Substitutions in a nanobody designed against Ubiquitin-related modifier 1

The target is Ubiquitin-related modifier 1 from Microsporidia, with this sequence: MRIGFNGASVVELNNKEIELSKEEIENSSISTVGDALKYLFSRYGETRDSYFDNCGELVNGTICIINKMDWEITGREKSPVKYGDHIVLISTIHGG

The binder is a nanobody, numbered sequentially along its chain, and it starts as: EVQLLESGGGEVQPGGSLRLSCAASGFTFSSAWMHWYRQAPGKQREWVSTIFPGGGTSYAESVKGRFTISRDNAKNTLYLQMSSLRAEDTAVYYCARWEPGDGDDFVWGQGTLVTVKP

Folding the sequences together gives this model.
């Protein structure tokens, strides 16, 4: 599966994609967006400052898109995911 | 039935070392994602480290280079080797299990207190 980023405070991360191989997904039993995000938080430290709090939860103002749909529609952390799917994290800073 | 029991906490001087253990039962330990978290008084619980079934590890930036997570699948035991301890490492340390899948199902131990005295 592919994970894309937008609005990251780390410039090198914007317009990059992290690809999780089929082997990574199978060996870690990743089957939901929640699994994928915890895996991302744990394995890819460059994402932490832009998208995650100290517990590994998405910070307020982060939009999560799964296959071009807002994850709010598909079930948030419980949204199903498989190899070949596309997740995009979008950091929004909302002043009020 | 799932049980996580931490041990090895105690008082230590700055720069000292401790090894935490977590005895696990009631699940297939070798396939679980195992974690250490910690919670200082008055603060939110924070992630410290993760070890995956294939042996890959990751660390919070604040502990990288000082802490080492490991597991012994034959003994169903998770470890955290802590070195170069600092006052800010004072916290209750929790062993945690994440079961991947449809459940948001973190299982926590009761915690072990680590105090780094000045």
């Amino acid at each position: 599966m592919r994970i894309g980023f937008n609005g990251a405070s780390v410039v090198e991360l914007n317009n990059k994609e992290i690809e999780l191989s089929k082997e990574e997904i199978e060996n870690s039993s990743i089957s939901t967006v929640g699994d994928a995000l915890k895996y991302l938080f744990s394995r890819y430290g460059e994402t932490r400052d832009s998208y995650f709090d100290n517990c590994g939860e998405l910070v307020n103002g982060t939009i999560c898109i799964i296959n071009k749909m807002d994850w709010e529609i598909t079930g948030r952390e419980k949204s199903p995911v498989k190899y070949g799917d596309h997740i995009v994290l979008i950091s929004t800073i909302h002043g009020g | 039935e799932v049980q996580l029991l931490e041990s090895g906490g105690g008082e230590v001087q700055p720069g000292g070392s401790l090894r935490l253990s977590c005895a696990a039962s009631g699940f297939t330990f070798s396939s679980a994602w195992m974690h250490w978290y910690r919670q200082a008084p008055g603060k939110q619980r924070e992630w410290v480290s993760t070890i995956f079934p294939g042996g890959g590890t990751s660390y919070a930036e604040s502990v990288k280079g000082r802490f080492t997570i490991s597991r012994d699948n034959a003994k169903n035991t998770l470890y955290l080797q802590m070195s170069s301890l600092r006052a800010e490492d004072t916290a209750v340390y929790y062993c945690a299990r994440w079961e991947p899948g449809d459940g948001d199902d973190f299982v926590w131990g009761q915690g072990t207190l680590v105090t780094v005295k000045p």

Nothing here is measured: every structure and every outcome is a computed prediction.

Does S58->T + P100->I + D104->N make the nanobody bind the target better? No, predicted binding falls sharply. In the starting design, S58 in CDR2 hydrogen-bonds to the backbone of target S42, while in CDR3, P100 rests against target S29 and D104 grazes target K78. The variant has no reliable modelled pose, so the loss cannot be traced to any one contact. The starting design remains the reference, the design on which the next variant is built and against which it is judged.

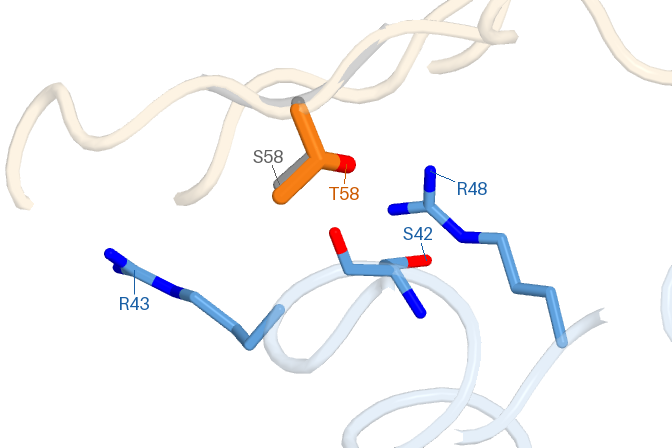
S58->T is overlaid on the reference pose near target S42, R43 and R48, with the old side chain gray, the new one orange and target residues blue. Each close-up shows one of several predicted models, with close polar atoms joined by dashes; the discussion ignores those that don't recur across predictions.

Is W33->N + P100->D + D102->W a better binder, a worse one or an equivalent? It is predicted to be much worse. W33 in CDR1 lies against target S28, I30, D35, K38 and Y39 and hydrogen-bonds to the backbone of S28. Asparagine is too small to cover that surface, which may explain the result. However, the substitutions also replace P100, beside target S29, and D102, near target T32 and K78, and the variant cannot be placed with confidence.

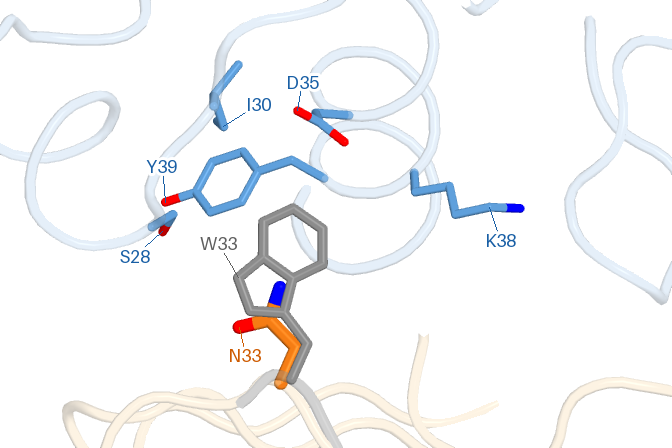
W33->N is overlaid on the reference pose among target S28, I30, D35, K38 and Y39.

Should F52->M + Y59->T be avoided? Yes, computed binding drops. In CDR2, the F52 ring sits against target Y39, S42 and R43, and the Y59 backbone hydrogen-bonds to target R48. A flexible methionine may fill the ring's place poorly, but no dependable pose emerges to separate the two substitutions.

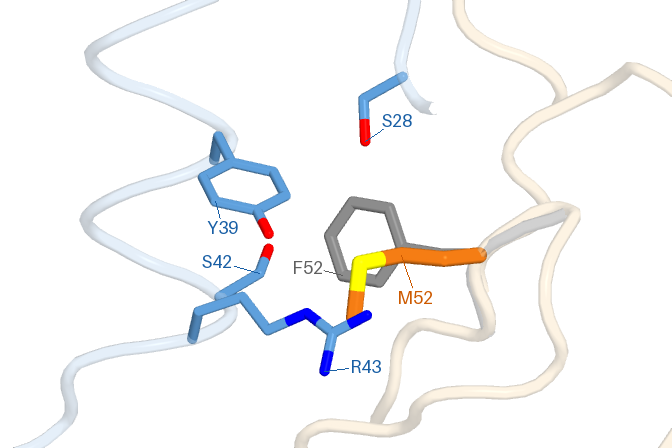
F52->M is overlaid on the reference pose beside target Y39, S42 and R43.

Would the nanobody bind better or worse after G56->Y? Better, by prediction, and this variant becomes the reference. G56 in CDR2 hardly reaches target R43, whereas tyrosine lies against it. An aromatic ring is a good partner for arginine's flat charged group, which plausibly explains the gain. Elsewhere, binder S58 loses its packing against target S42, and binder D104 now touches and hydrogen-bonds to target T32, close to the like charge of target D35.

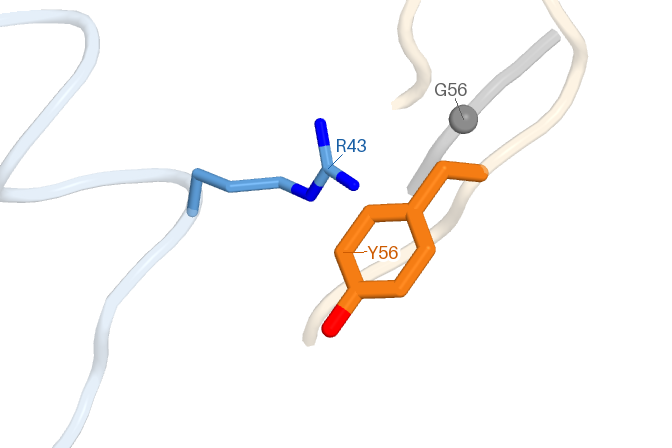
G56->Y is shown with target R43.

Does D104->S leave binding intact? Yes, predicted binding is essentially untouched. Serine at this CDR3 position keeps a hydrogen bond to target T32 and replaces the close approach of like charges with a hydrogen bond to target D35. It also gives up the packing against T32, so the effects may cancel. The reference keeps D104.

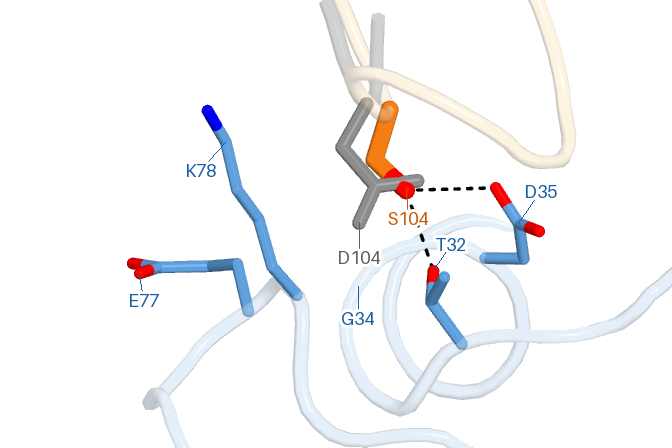
D104->S is shown with target T32, D35, E77 and K78.

Does F52->V + Y56->R + Y59->W improve binding? No, it is expected to bind far worse, and its pose is uncertain. Valine removes the ring that meets target Y39 and S42, and arginine puts a positive charge where Y56 meets the positive target R43. Either could hurt, as could the bulkier replacement for Y59, which only skims target R48 in this reference.

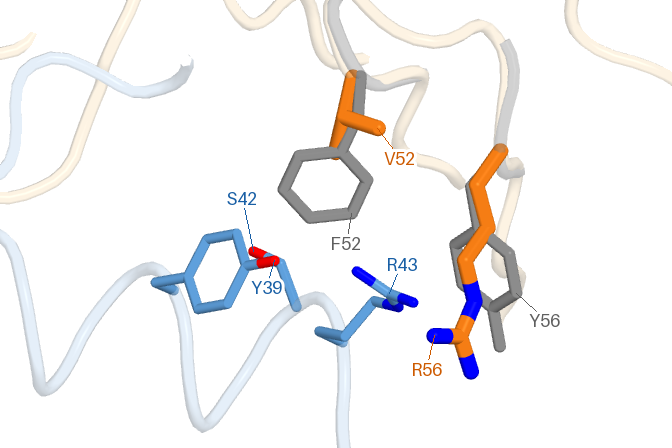
Y56->R and F52->V are overlaid on the reference pose near target Y39, S42 and R43.

How does D102->S + D104->S + F106->D rate: better, worse or equivalent? It is a better binder in the prediction, and all three CDR3 substitutions enter the reference. F106 leans on target K38, whereas D106 forms a salt bridge with it. S102 loses the backbone hydrogen bond that D102 makes to target K78, and position 104 shifts from target T32 to target E77. In the framework, Y37 trades a hydrogen bond to the backbone of target C55 for one to target K38, and binder R45 settles against that cysteine. The salt bridge is an appealing explanation, although this variant does not isolate it.

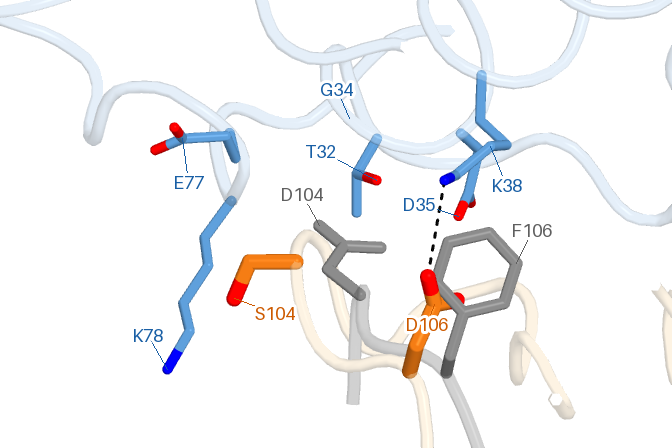
D104->S and F106->D are shown with target T32, D35, K38 and E77.

Is S58->N + G103->N one to avoid? Yes, modelled binding declines. N58 keeps the hydrogen bond to the backbone of target S42 and adds one to target R43. In CDR3, N103 rests on target K78, where glycine only brushes that residue and its surroundings. The contacts do not explain the decline, a reminder that added contacts need not mean a better design.

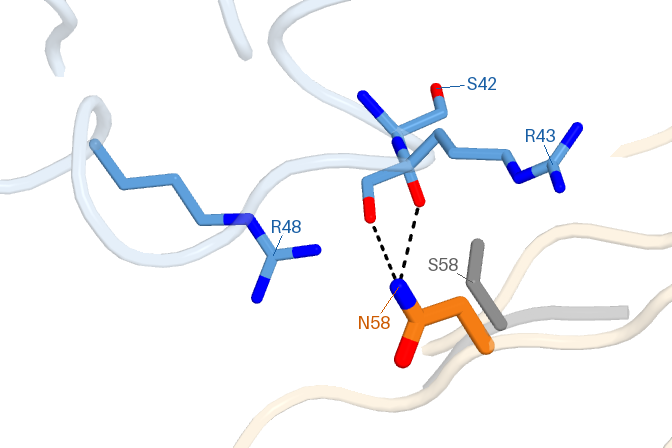
S58->N is shown with target S42, R43 and R48.

Would binding be stronger or weaker after P100->N + G103->Y? Much weaker, according to the prediction, with no trustworthy pose. Binder P100 touches target S29, and binder G103 lies at the edge of contact with target T32, G34, D35, E77 and K78. Proline restrains a loop and glycine permits unusual turns, so replacing both may alter the shape of CDR3.

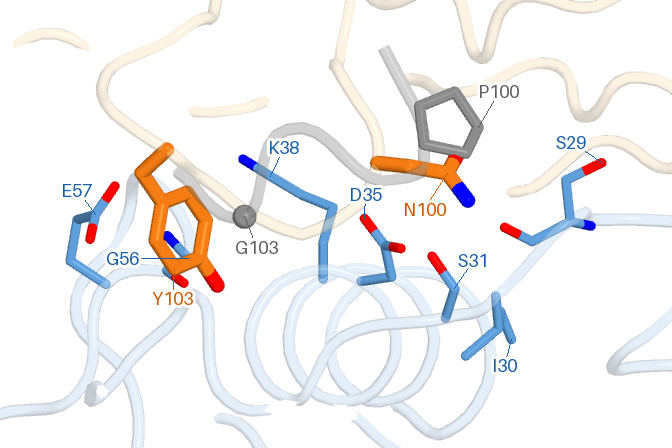
G103->Y and P100->N are overlaid on the reference pose near target S29, S31, D35 and K38.

Does binding survive S58->R intact? No, it is predicted to be badly impaired. The small serine hydrogen-bonds to the backbone of target S42, while the arginine variant finds no convincing placement. This substitution stands alone, so the loss belongs to it. A long, positive side chain probably fits poorly so near target R43 and R48.

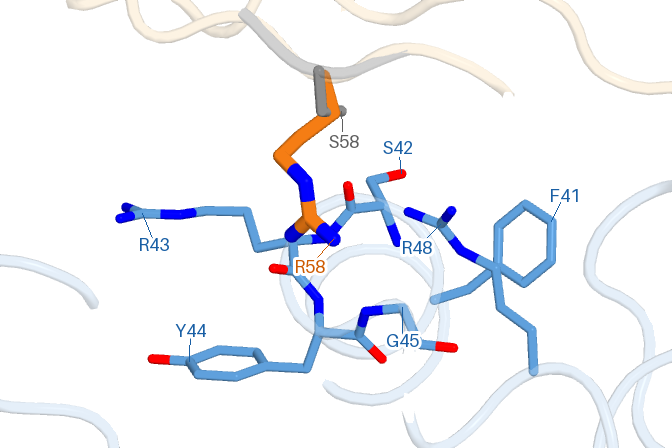
S58->R is overlaid on the reference pose beside target F41, S42, R43 and R48.

Does W33->N + T50->S give a tighter binder? No, computed binding is far worse. N33 keeps the hydrogen bond to the backbone of target S28 but loses the tryptophan's broad packing, and S50 in CDR2 scarcely reaches target S42, against which T50 sits. Binder H35 and Y37 also lose interactions with target K38, as does binder R45 with target C55. The result suggests that the hydrogen bond at position 33 is not enough without the large ring, though T50->S may share the blame.

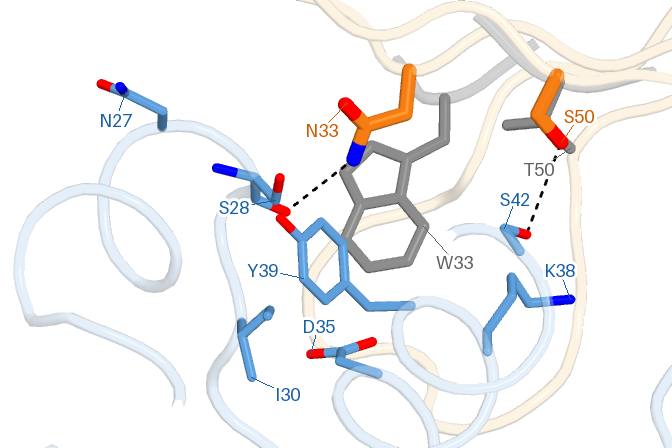
W33->N and T50->S are shown with target S28, I30, D35, K38, Y39 and S42.

Does W98->R yield a better, worse or equivalent binder? A far worse one is predicted. W98 in CDR3 lies against target G34, D35 and K38 and hydrogen-bonds to D35. Arginine could in principle pair with that aspartate, but it also brings a positive charge toward the lysine. Repulsion is a reasonable guess, with no secure pose to confirm it.

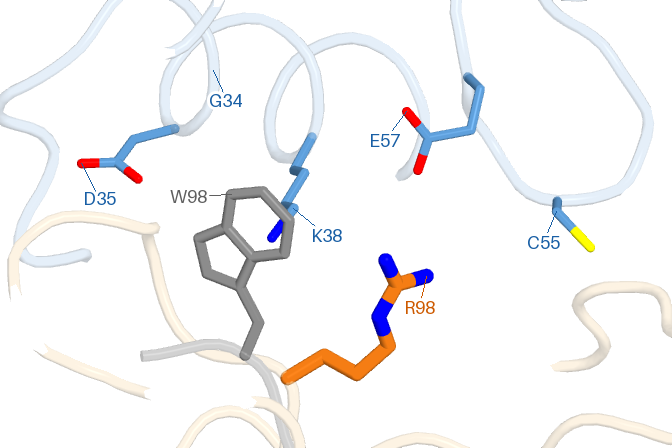
W98->R is shown with target G34, D35 and K38.

Should S104->D be avoided? Not necessarily, since its predicted effect is neutral. S104 touches target E77, whereas the restored aspartate has no lasting target contact, and framework W47 gains packing against target S42. Serine and aspartate again appear interchangeable here, and the reference keeps S104.

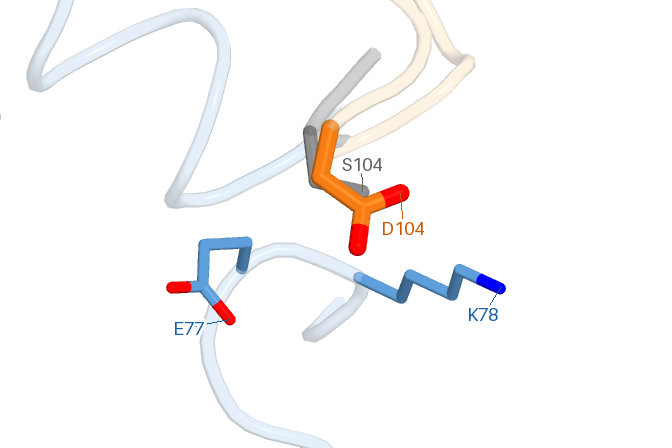
S104->D is shown with target E77 and K78.

Would the nanobody bind better or worse with F52->E + S58->N? Worse, going by the prediction. E52 gains a hydrogen bond to target S42 and a salt bridge with target R43, but the ring's packing against those residues and target Y39 is gone. Binder W33 also loses its hold on target S28 and I30, while N58 preserves the bond to the backbone of target S42. Polar contacts may be a poor exchange for the ring, although S58->N also appears in an earlier unfavorable variant and could contribute.

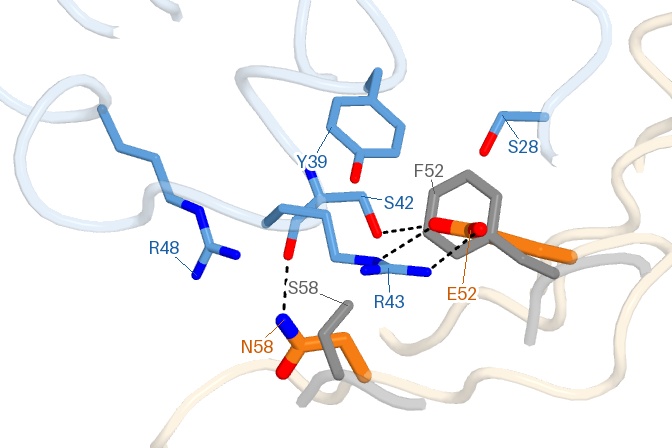
F52->E and S58->N are shown with target S28, Y39, S42, R43 and R48.

Does W98->T + S104->D leave binding intact? Yes, and predicted binding improves, making this the new reference. T98 gives up the tryptophan's contacts with target G34 and D35, but stays against target K38 and hydrogen-bonds to it. D104 loses serine's contact with target E77. Binder W47 takes over from T50 in packing against target S42, and binder H35 and Y37 lose their interactions with target K38. Because S104->D alone is neutral on the same reference, W98->T is the likely source of the gain, perhaps by giving the lysine a compact polar partner.

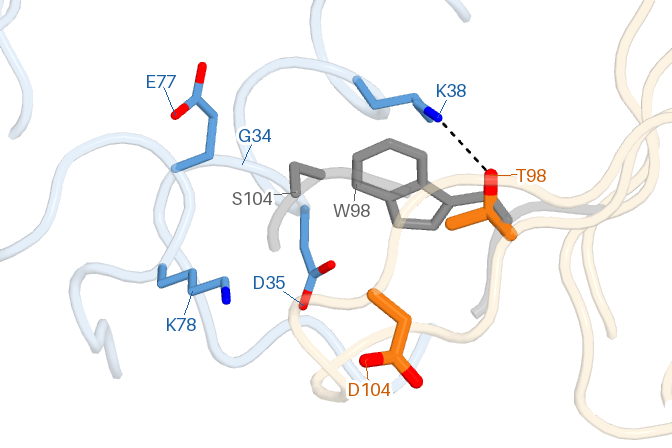
W98->T and S104->D are shown with target G34, D35, K38, E77 and K78.

Does F52->Y + G103->E strengthen binding? No, the prediction is far worse and offers no firm pose. Tyrosine adds a hydroxyl to a ring already set against target Y39, S42 and R43, and glutamate adds bulk and charge where glycine just brushes target K78. Crowding at either site is possible, and the two cannot be told apart.

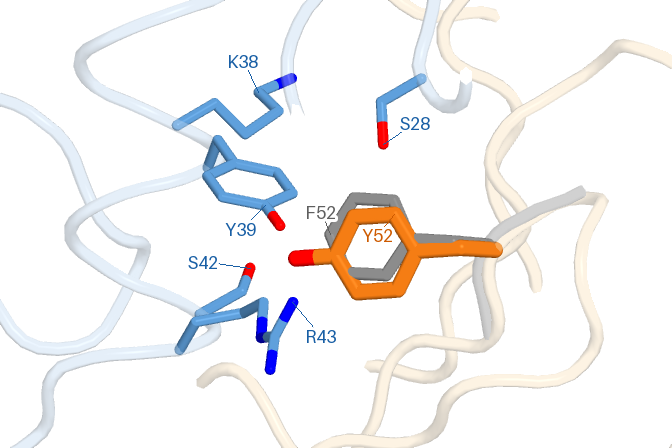
F52->Y is overlaid on the reference pose near target Y39, S42 and R43.

Is the binder better, worse or equivalent with D106->W? Much worse, as computed. Tryptophan still lies against target K38, but the salt bridge disappears, along with the hydrogen bond from binder T98 to that lysine and the contact of binder R45 with target C55. Together with the earlier variant containing F106->D, this suggests that a negative charge serves position 106 better than an aromatic surface.

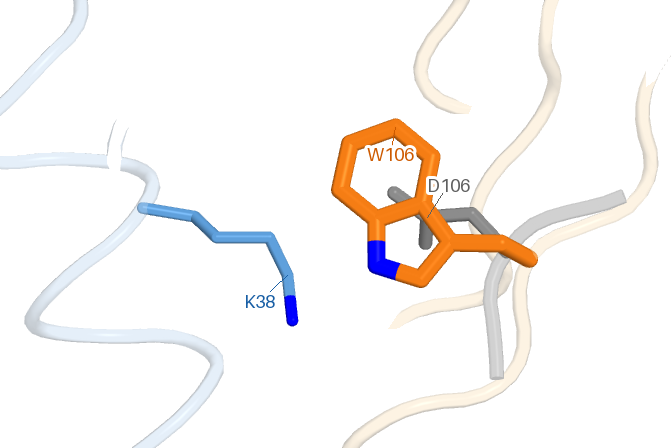
D106->W is shown with target K38.

Should a designer steer clear of P100->N + G101->Y? Yes, expected binding drops steeply. In the reference, P100 meets target S29 and the G101 backbone hydrogen-bonds to target D35. The variant cannot be positioned reliably, but losing both proline and glycine may disturb the CDR3 turn that presents these contacts.

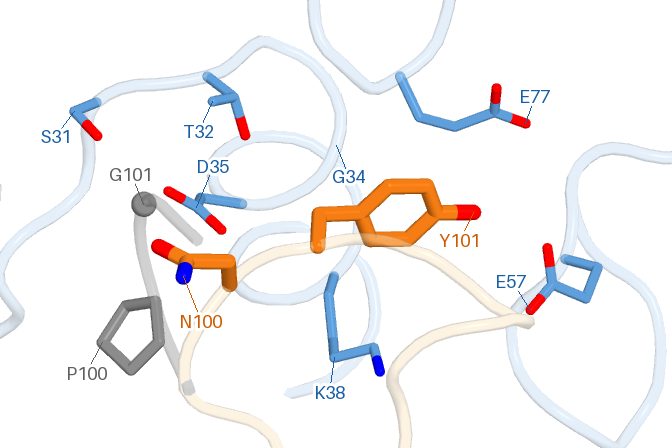
G101->Y and P100->N are overlaid on the reference pose near target S31, T32, D35 and K38.

The best design of the series is the last reference, which differs from the start by G56->Y + W98->T + D102->S + F106->D. It is predicted to bind far better than the start, with moderate confidence in its modelled interface. Its sequence is: EVQLLESGGGEVQPGGSLRLSCAASGFTFSSAWMHWYRQAPGKQREWVSTIFPGGYTSYAESVKGRFTISRDNAKNTLYLQMSSLRAEDTAVYYCARTEPGSGDDDVWGQGTLVTVKP

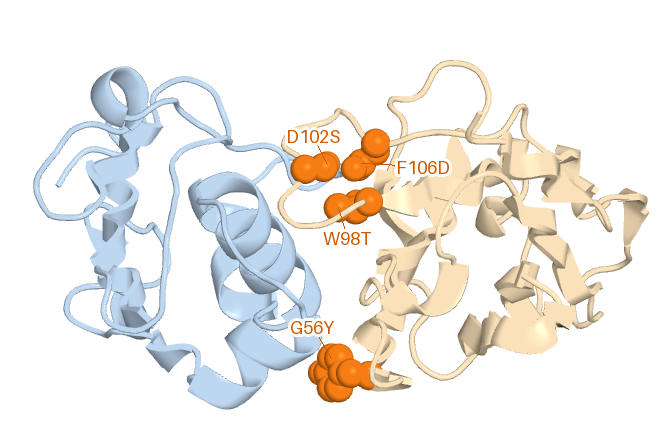
The whole final complex shows the target in pale blue and the binder in pale orange, with side chains that differ from the start as orange spheres.

The predictions favor a binder that offers polar partners to target K38: an aspartate at position 106 for a salt bridge and, probably, a threonine at 98 for a hydrogen bond. On the neighboring helical surface they favor aromatic rings, with binder W33 spread over target S28, I30, D35, K38 and Y39, binder F52 against target Y39, S42 and R43, and binder Y56 against target R43. A small serine at binder position 58 suits the backbone of target S42. Framework Y37, R45 and W47 gather around target C55, with W47 also meeting target F41, S42, R48 and N54, though no variant tests these positions.

The predictions argue most directly against arginine at binder positions 58 and 98, both near positive target residues, and against tryptophan at 106. They also favor keeping binder W33, F52, P100, G101 and G103, although that evidence comes only from combined substitutions. Binder position 104 is more forgiving, with serine and aspartate predicted to serve about equally well.